Substitutions in a nanobody directed at a Rhizobium DUF6894 domain-containing protein

Target, a DUF6894 domain-containing protein from Rhizobium (possibly a single domain of it): MPRFYFNVVSDTGTVVDPDGSELATIEDARREAVQDARALMSQAILSGKDISARKIYICDEQGSLLLIVPFADTIRSAD

Starting nanobody: QVQLVESGGGLVRPGGSLRLSCAASGSISIFDEMGWYRQAPGKQRELVARISSGGRTNYADSVKGRFTISRDNAKNAVYLQMNSLKPEDTAVYYCNAVKAGIYSEAYWGQGTQVTVSS

Computed backbone of the complex, before any changes:
């Protein structure tokens, strides 16, 4: 199974995913990134922090950048 | 859809220079990251250089100090200035662009050959 790496990029730096995840498809990786972004934002909100400016860069084993998922794009206004 | 077309490849002697161009059929302002990858015969494709929409750059260790990536939104183009070329730089060079979003897309050019040989 392919391995995808989920690096969190912000204005101050990148939190590198050292291990990656084995997932069947790039669409599975996209879905995982959306869920990860929402989980991280949820935890940050509980601590009074807004991290919606961050992005997840999904890379393959060769370091090729496949997708960019902005945290802010994973949520939308309910009102 | 946006198409990426590479140019500027060719045959050059060791120590020489080449400038690769990647022309887009539409505005490149929509791309969060653009860059160059290369693939030599019998090897996997590897990152050479990336540049963000904000101008932040990222280079492979093997090319740092020799290669410079630049981005010109007005001309809808990305360039790779390659100096002090070595035989190990011989490869097909591909332009790449990634549009961010939950429906993020990656775009690839068809490639341009760079050959560094005596």
């Amino acid at each position: 199974m392919p391995r995808f790496y989920f690096n969190v990029v912000s204005d101050t730096g990148t939190v590198v995913d050292p291990d990656g995840s084995e997932l069947a498809t790039i669409e599975d990786a996209r879905r995982e990134a959306v869920q990860d972004a929402r989980a991280l934002m949820s935890q940050a909100i509980l601590s009074g922090k807004d991290i919606s400016a961050r992005k997840i860069y999904i890379c393959d084993e060769q370091g090729s950048l496949l997708l960019i998922v902005p945290f802010a794009d994973t949520i939308r206004s309910a009102d | 859809q946006v198409q990426l077309v590479e140019s500027g490849g060719g045959l050059v002697r060791p120590g020489g220079s080449l400038r690769l161009s990647c022309a887009a059929s539409g505005s490149i302002s929509i791309f969060d990251e653009m860059g160059w990858y290369r693939q030599a015969p019998g090897k996997q494709r590897e990152l050479v250089a990336r540049i963000s929409s904000g101008g932040r750059t990222n280079y492979a260790d093997s090319v740092k100090g020799r290669f410079t990536i630049s981005r010109d939104n007005a001309k809808n183009a990305v360039y790779l200035q390659m100096n002090s070329l070595k035989p190990e730089d011989t490869a097909v060079y591909y332009c790449n662009a990634v549009k961010a979003g939950i429906y993020s897309e990656a775009y690839w050019g068809q490639g341009t050959q760079v050959t560094v040989s005596s």

The site centres on target strand residues L66 to P70 and the preceding loop, Q62 to L65, flanked by strand residues K55 and Y57 and helical residues I26, R30, V34 and D73. Numbering is sequential along each chain and follows no antibody scheme. All substitutions are in the binder. Every structure and binding outcome here is a computed prediction, not a measurement.

Step 1 combines D32G in CDR1 with R50S in CDR2. D32 forms a salt bridge with target K55, and R50 rests against target L65. Predicted engagement of the target wanes sharply, and the starting design is kept. The variant cannot be placed reliably, so the effects of shortening the two charged side chains cannot be traced.

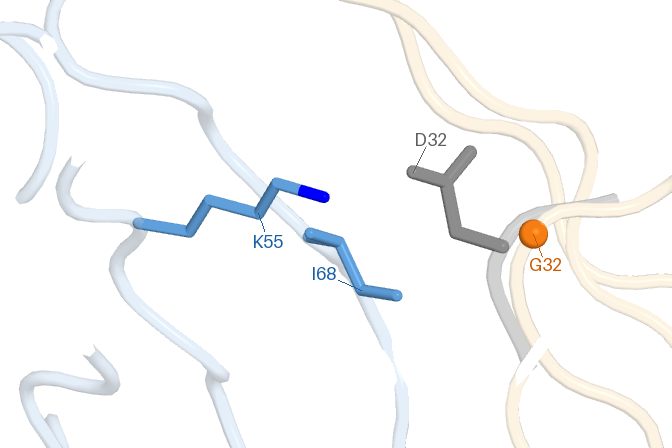
D32G near target K55 and I68, overlaid on the earlier pose, with the old side chain gray, the new one orange and target residues blue. Only one of the repeated predictions is pictured each time, with dashes for its possible hydrogen bonds; some don't hold up in repeat predictions, and the text doesn't count them.

Step 2 makes G101I and S104Y in CDR3. Both original residues hydrogen-bond to the backbone of target I68; S104 also contacts target L67 and bonds through its own backbone to target R30. The variant is predicted to bind far worse and is dropped. No dependable complex emerges, perhaps because bulky side chains crowd a loop lying close to the target strand.

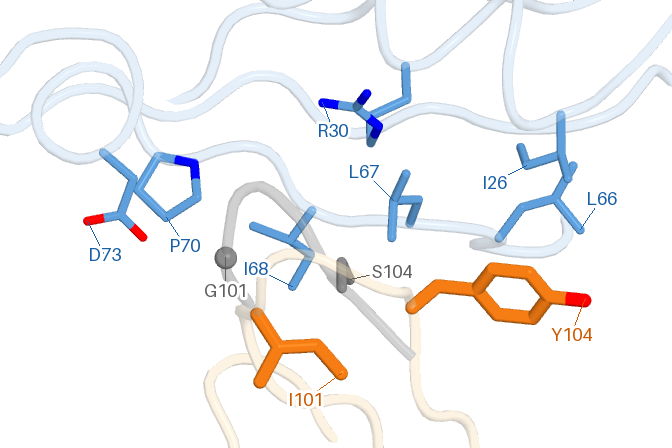
G101I and S104Y with target R30, L67, I68 and D73.

Step 3 pairs D32S with S104D, replacing the partner of target K55 and the serine beside target R30, L67 and I68. The computed reading is a large loss in affinity, and neither is kept. The binding mode is uncertain, leaving it unclear whether removing one carboxylate or adding another matters more.

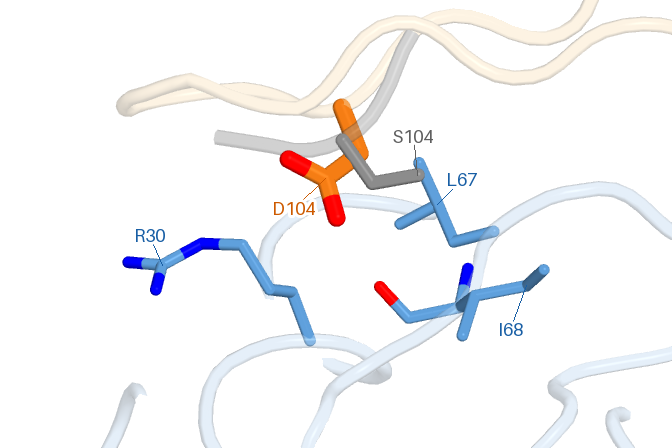
S104D with target R30, L67 and I68.

Step 4 introduces E33Y and G101R. E33, in CDR1, hydrogen-bonds to target Y57 and lies against target Y57, L65 and I68, while G101 pairs with the target I68 backbone. With these introduced, the predicted verdict is severe impairment, and both are discarded. New contacts cannot be assigned, but either large side chain may fit poorly near target I68.

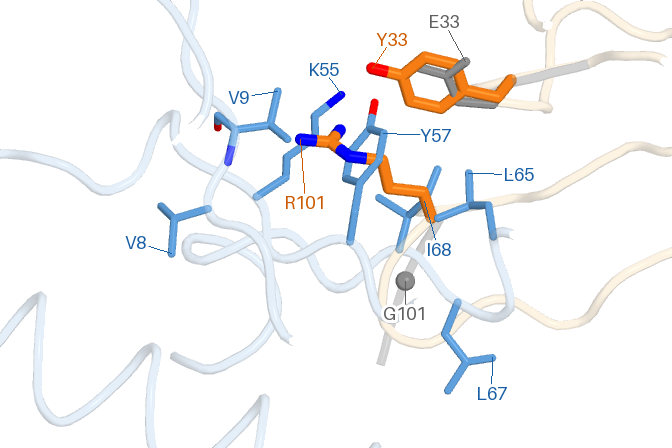
E33Y and G101R, overlaid on the earlier pose, with target Y57, L65 and I68.

Step 5 tests E33I and S104R, exchanging side chains that hydrogen-bond to target Y57 and the target I68 backbone, respectively. Owing to this pair, the modelled interaction is badly undermined, and the starting design stays. No credible arrangement is found. Isoleucine cannot reproduce the glutamate's hydrogen bond, which may contribute.

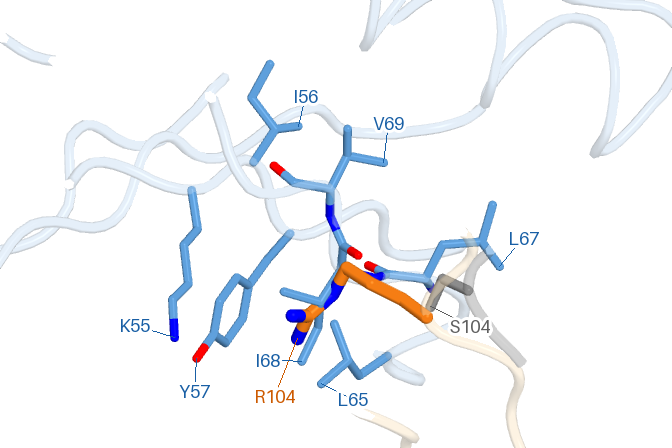
S104R, overlaid on the earlier pose, with target Y57, L67 and I68.

Step 6 applies E33T and G101L to the partner of target Y57 and the glycine bonded to target I68. Incorporating them is expected to reduce affinity greatly, so they are set aside. The geometry is unresolved; threonine may lack the reach of glutamate, or leucine may suit the loop poorly.

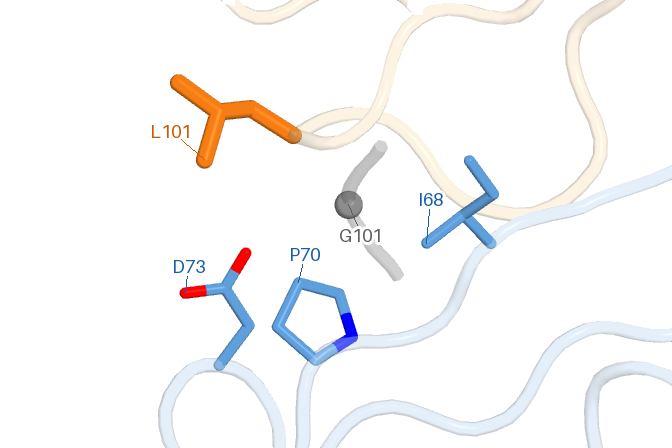
G101L, overlaid on the earlier pose, with target I68, P70 and D73.

Step 7 applies D32E and G101T to the aspartate paired with target K55 and the same glycine at target I68. Predicted engagement intensifies greatly, and this becomes the best design so far. E32 now lies against target I68 and T101 hydrogen-bonds to target D73, replacing the earlier contacts. Binder R45 gains a salt bridge to target D60 and a hydrogen bond to target S64, and binder I102 reaches target V69. Meanwhile, binder R50 loses its packing against target L65, as does binder A100 against target I68 and P70. A small hydroxyl-bearing residue plausibly suits the target carboxylate, and glutamate offers an extra methylene for packing, but neither substitution can be credited alone.

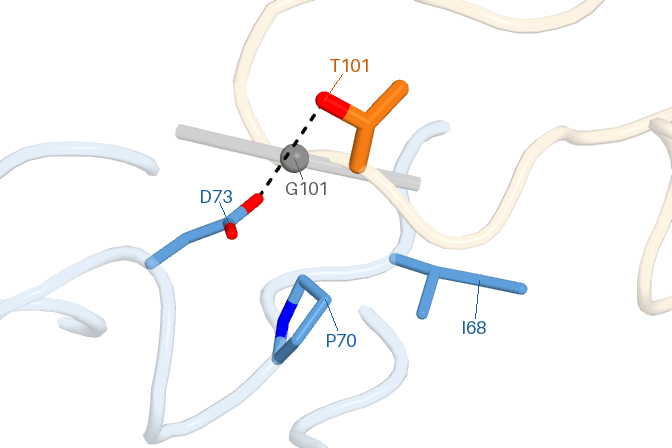
G101T with target I68, P70 and D73.

Step 8 adds R56G in CDR2 and Y103H in CDR3. R56 only grazes target V9 and Y57, as Y103 does target D73. The variant is predicted to bind better, and both substitutions are carried forward. Neither new residue holds a consistent contact with the target, so the contacts do not explain the gain.

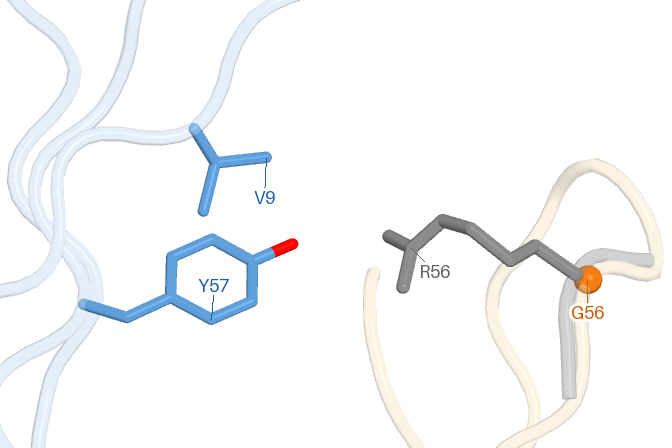
R56G with target V9 and Y57.

Step 9 makes V98Y and E105R in CDR3. V98 sits against target L65, L67 and I68, while E105 contacts target I26 and forms a salt bridge with target R30. The prediction reads as a large loss in affinity, and the pair is dropped. No reliable complex is obtained. Tyrosine may overfill the hydrophobic patch, and arginine would bring like charges together at target R30.

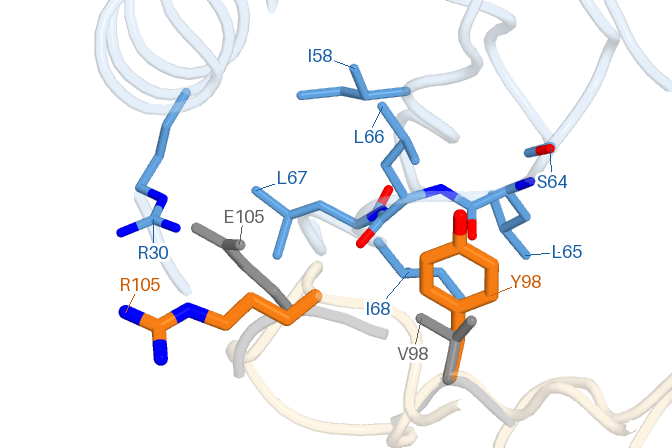
V98Y and E105R, overlaid on the earlier pose, with target R30, L65, L67 and I68.

Step 10 introduces A100Y and I102D in CDR3. A100 now contacts target K55, and I102 lies against target R30, V69 and D73, bonding to the last through its backbone. If both are made, the expected result is severely impaired binding, so neither is retained. Placement is uncertain, but aspartate would plausibly sacrifice nonpolar packing and repel target D73, while tyrosine may be too large.

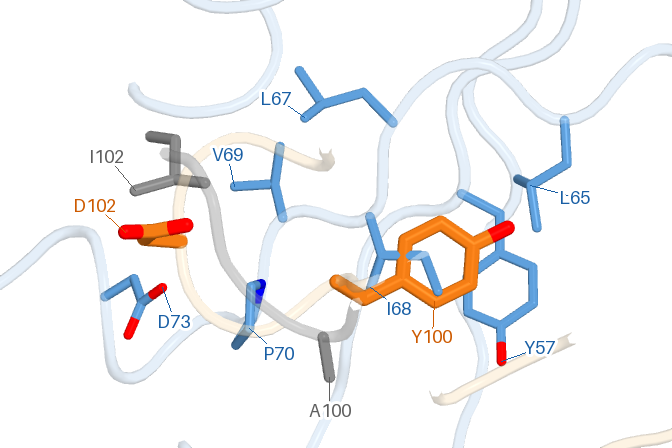
A100Y and I102D, overlaid on the earlier pose, with target I68, V69, P70 and D73.

Step 11 combines K99F with the reversion H103Y, both in CDR3. K99 brushes target I68, and H103 has no stable target partner. With this pair the modelled interaction is reinforced, giving a new best design so far. F99 and Y103 only skim target I68 and D73, respectively, so direct contacts offer little explanation. An effect on loop conformation is possible.

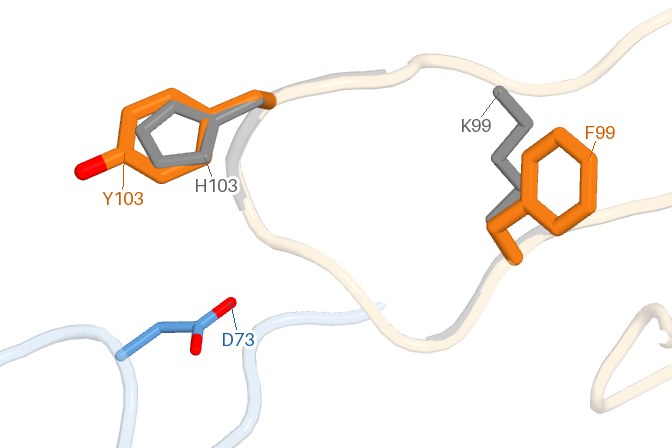
K99F and H103Y with target D73.

Step 12 tests N96Q and S104D, at CDR3 residues that at this stage lightly touch target L65 and L67, respectively. Incorporating them is predicted to reduce affinity, and they are not kept. Q96 gains a hydrogen bond to the target L65 backbone, while D104 remains marginal at target L67. The cost of a charge beside that leucine may outweigh the new bond.

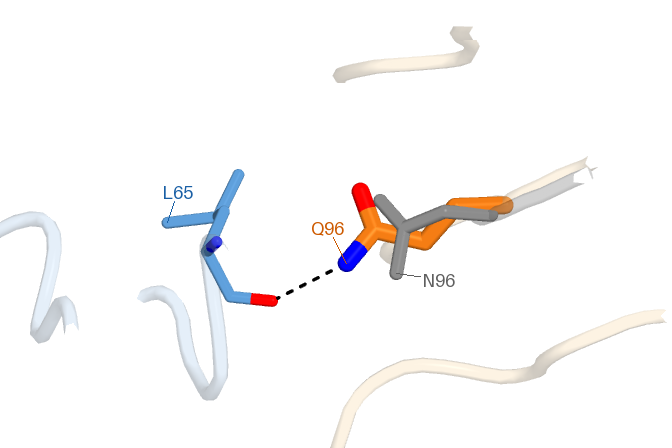
N96Q with target L65.

Step 13 makes F99Y and I102Y. F99 grazes target I68; I102 contacts target R30, V69 and D73, with hydrogen bonds from its backbone to both charged residues. Modelled engagement falls steeply, and the variant is discarded. Its position on the target is poorly defined, possibly because an aromatic ring cannot fit the space isoleucine occupies.

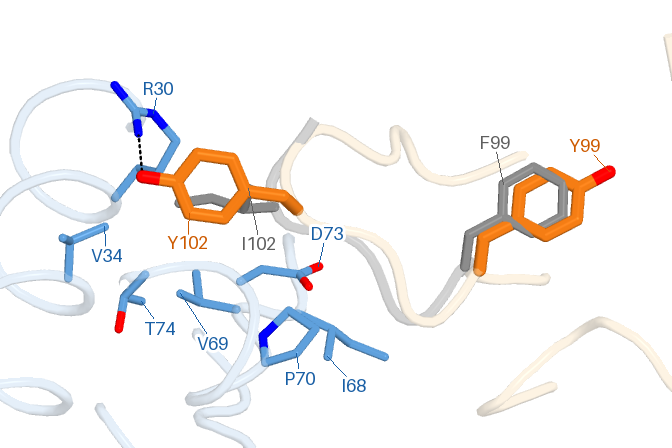
F99Y and I102Y with target R30, V34, I68, V69 and D73.

Step 14 shortens two side chains by one carbon each through A100G and E105D. A100 touches target K55, and E105 meets target I26 and R30. The variant is expected to bind far worse and is dropped. No trustworthy contacts are available, but aspartate may fall short of the salt bridge, and glycine may loosen the loop.

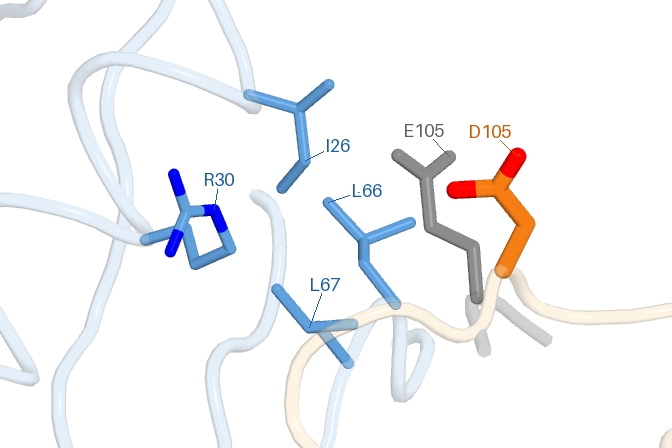
E105D with target I26, R30, L66 and L67.

Step 15 pairs I102L with S104N, changing the isoleucine against target R30, V69 and D73 and the serine near target L67. The computed assessment is a large loss in affinity, and neither is retained. L102 still contacts target V69 and D73 and keeps its backbone bond to target R30. However, it stops packing against that arginine and trades its backbone bond to target D73 for one to target I68. N104 only brushes target L67. The branching of isoleucine may therefore matter, although a cost from asparagine cannot be excluded.

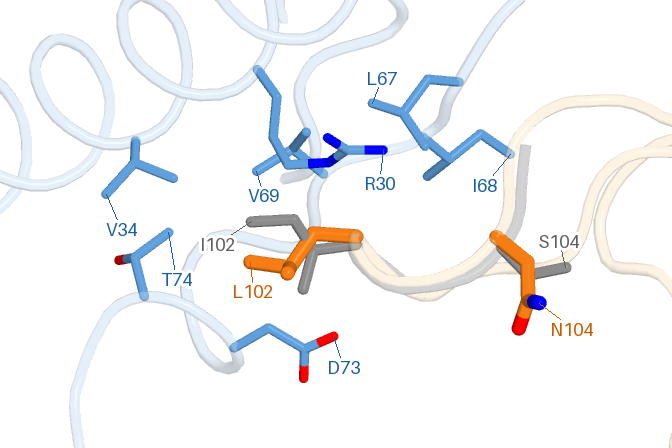
I102L and S104N with target R30, L67, I68, V69 and D73.

Step 16 introduces E105L and A106R in CDR3. E105 pairs with target R30 and touches target I26, while A106 rests on target L66 and shares a backbone hydrogen bond with it. With these in place, the predicted verdict is strong impairment, and the best design so far stands. No clear binding mode emerges. Leucine cannot form the salt bridge, and arginine may disturb the backbone pairing.

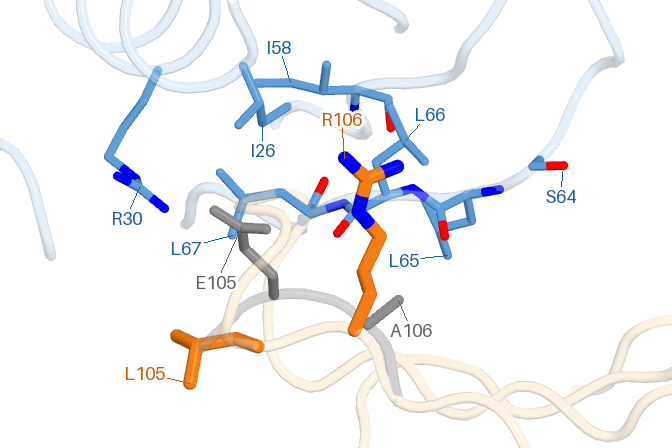
E105L and A106R, overlaid on the earlier pose, with target I26, R30 and L66.

Step 17 combines R50T with V98W. R50 now only skims target G63 and L65, whereas V98 sits against target L65, L67 and I68. As a result of this pair, the computed interaction is greatly weakened, and both are discarded. The complex cannot be modelled with confidence; like tyrosine, tryptophan may be too large for binder position 98.

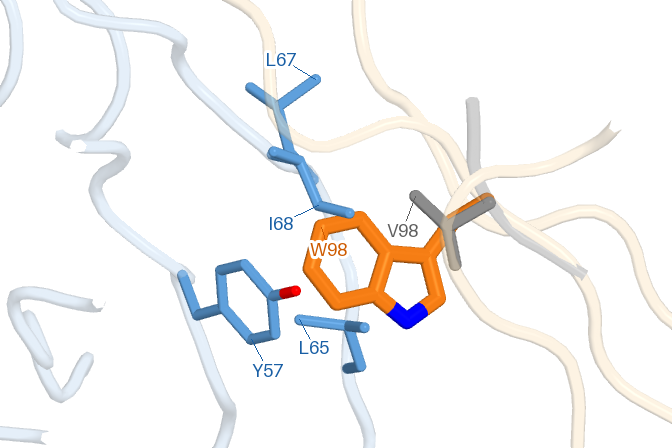
V98W, overlaid on the earlier pose, with target Y57, L65, L67 and I68.

The best design overall comes from step 11 and carries D32E, R56G, K99F and G101T. It has a confidently modelled interface and is predicted to bind far better than the starting nanobody.

Final sequence: QVQLVESGGGLVRPGGSLRLSCAASGSISIFEEMGWYRQAPGKQRELVARISSGGGTNYADSVKGRFTISRDNAKNAVYLQMNSLKPEDTAVYYCNAVFATIYSEAYWGQGTQVTVSS

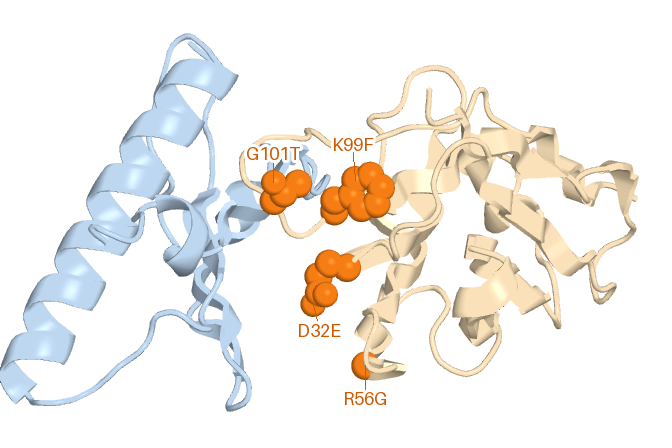
The final complex, with the target pale blue, the binder pale orange and side chains that differ from the start as orange spheres.

The predictions favor a binder that covers the target's hydrophobic strand with compact side chains and meets the flanking residues with polar ones, although paired substitutions make each individual preference an inference. In CDR3, this means valine at 98 against target L65, L67 and I68, isoleucine at 102 against target R30, V69 and D73, and alanines at 100 and 106 beside target K55 and L66. Threonine at 101 supplies a hydrogen bond to target D73, and glutamates at 32, 33 and 105 meet target I68, Y57 and R30, respectively. Binder framework residues Y37, Q44 and W108, which are never varied, cover the target loop. Binder G56 and F99 accompany predicted gains while making little or no contact. The predictions argue against large aromatics at binder positions 98, 100 and 102, bulky residues at 101, and replacement of binder E33, I102, S104 or E105, with even the conservative I102L and E105D appearing only in variants predicted to bind far worse.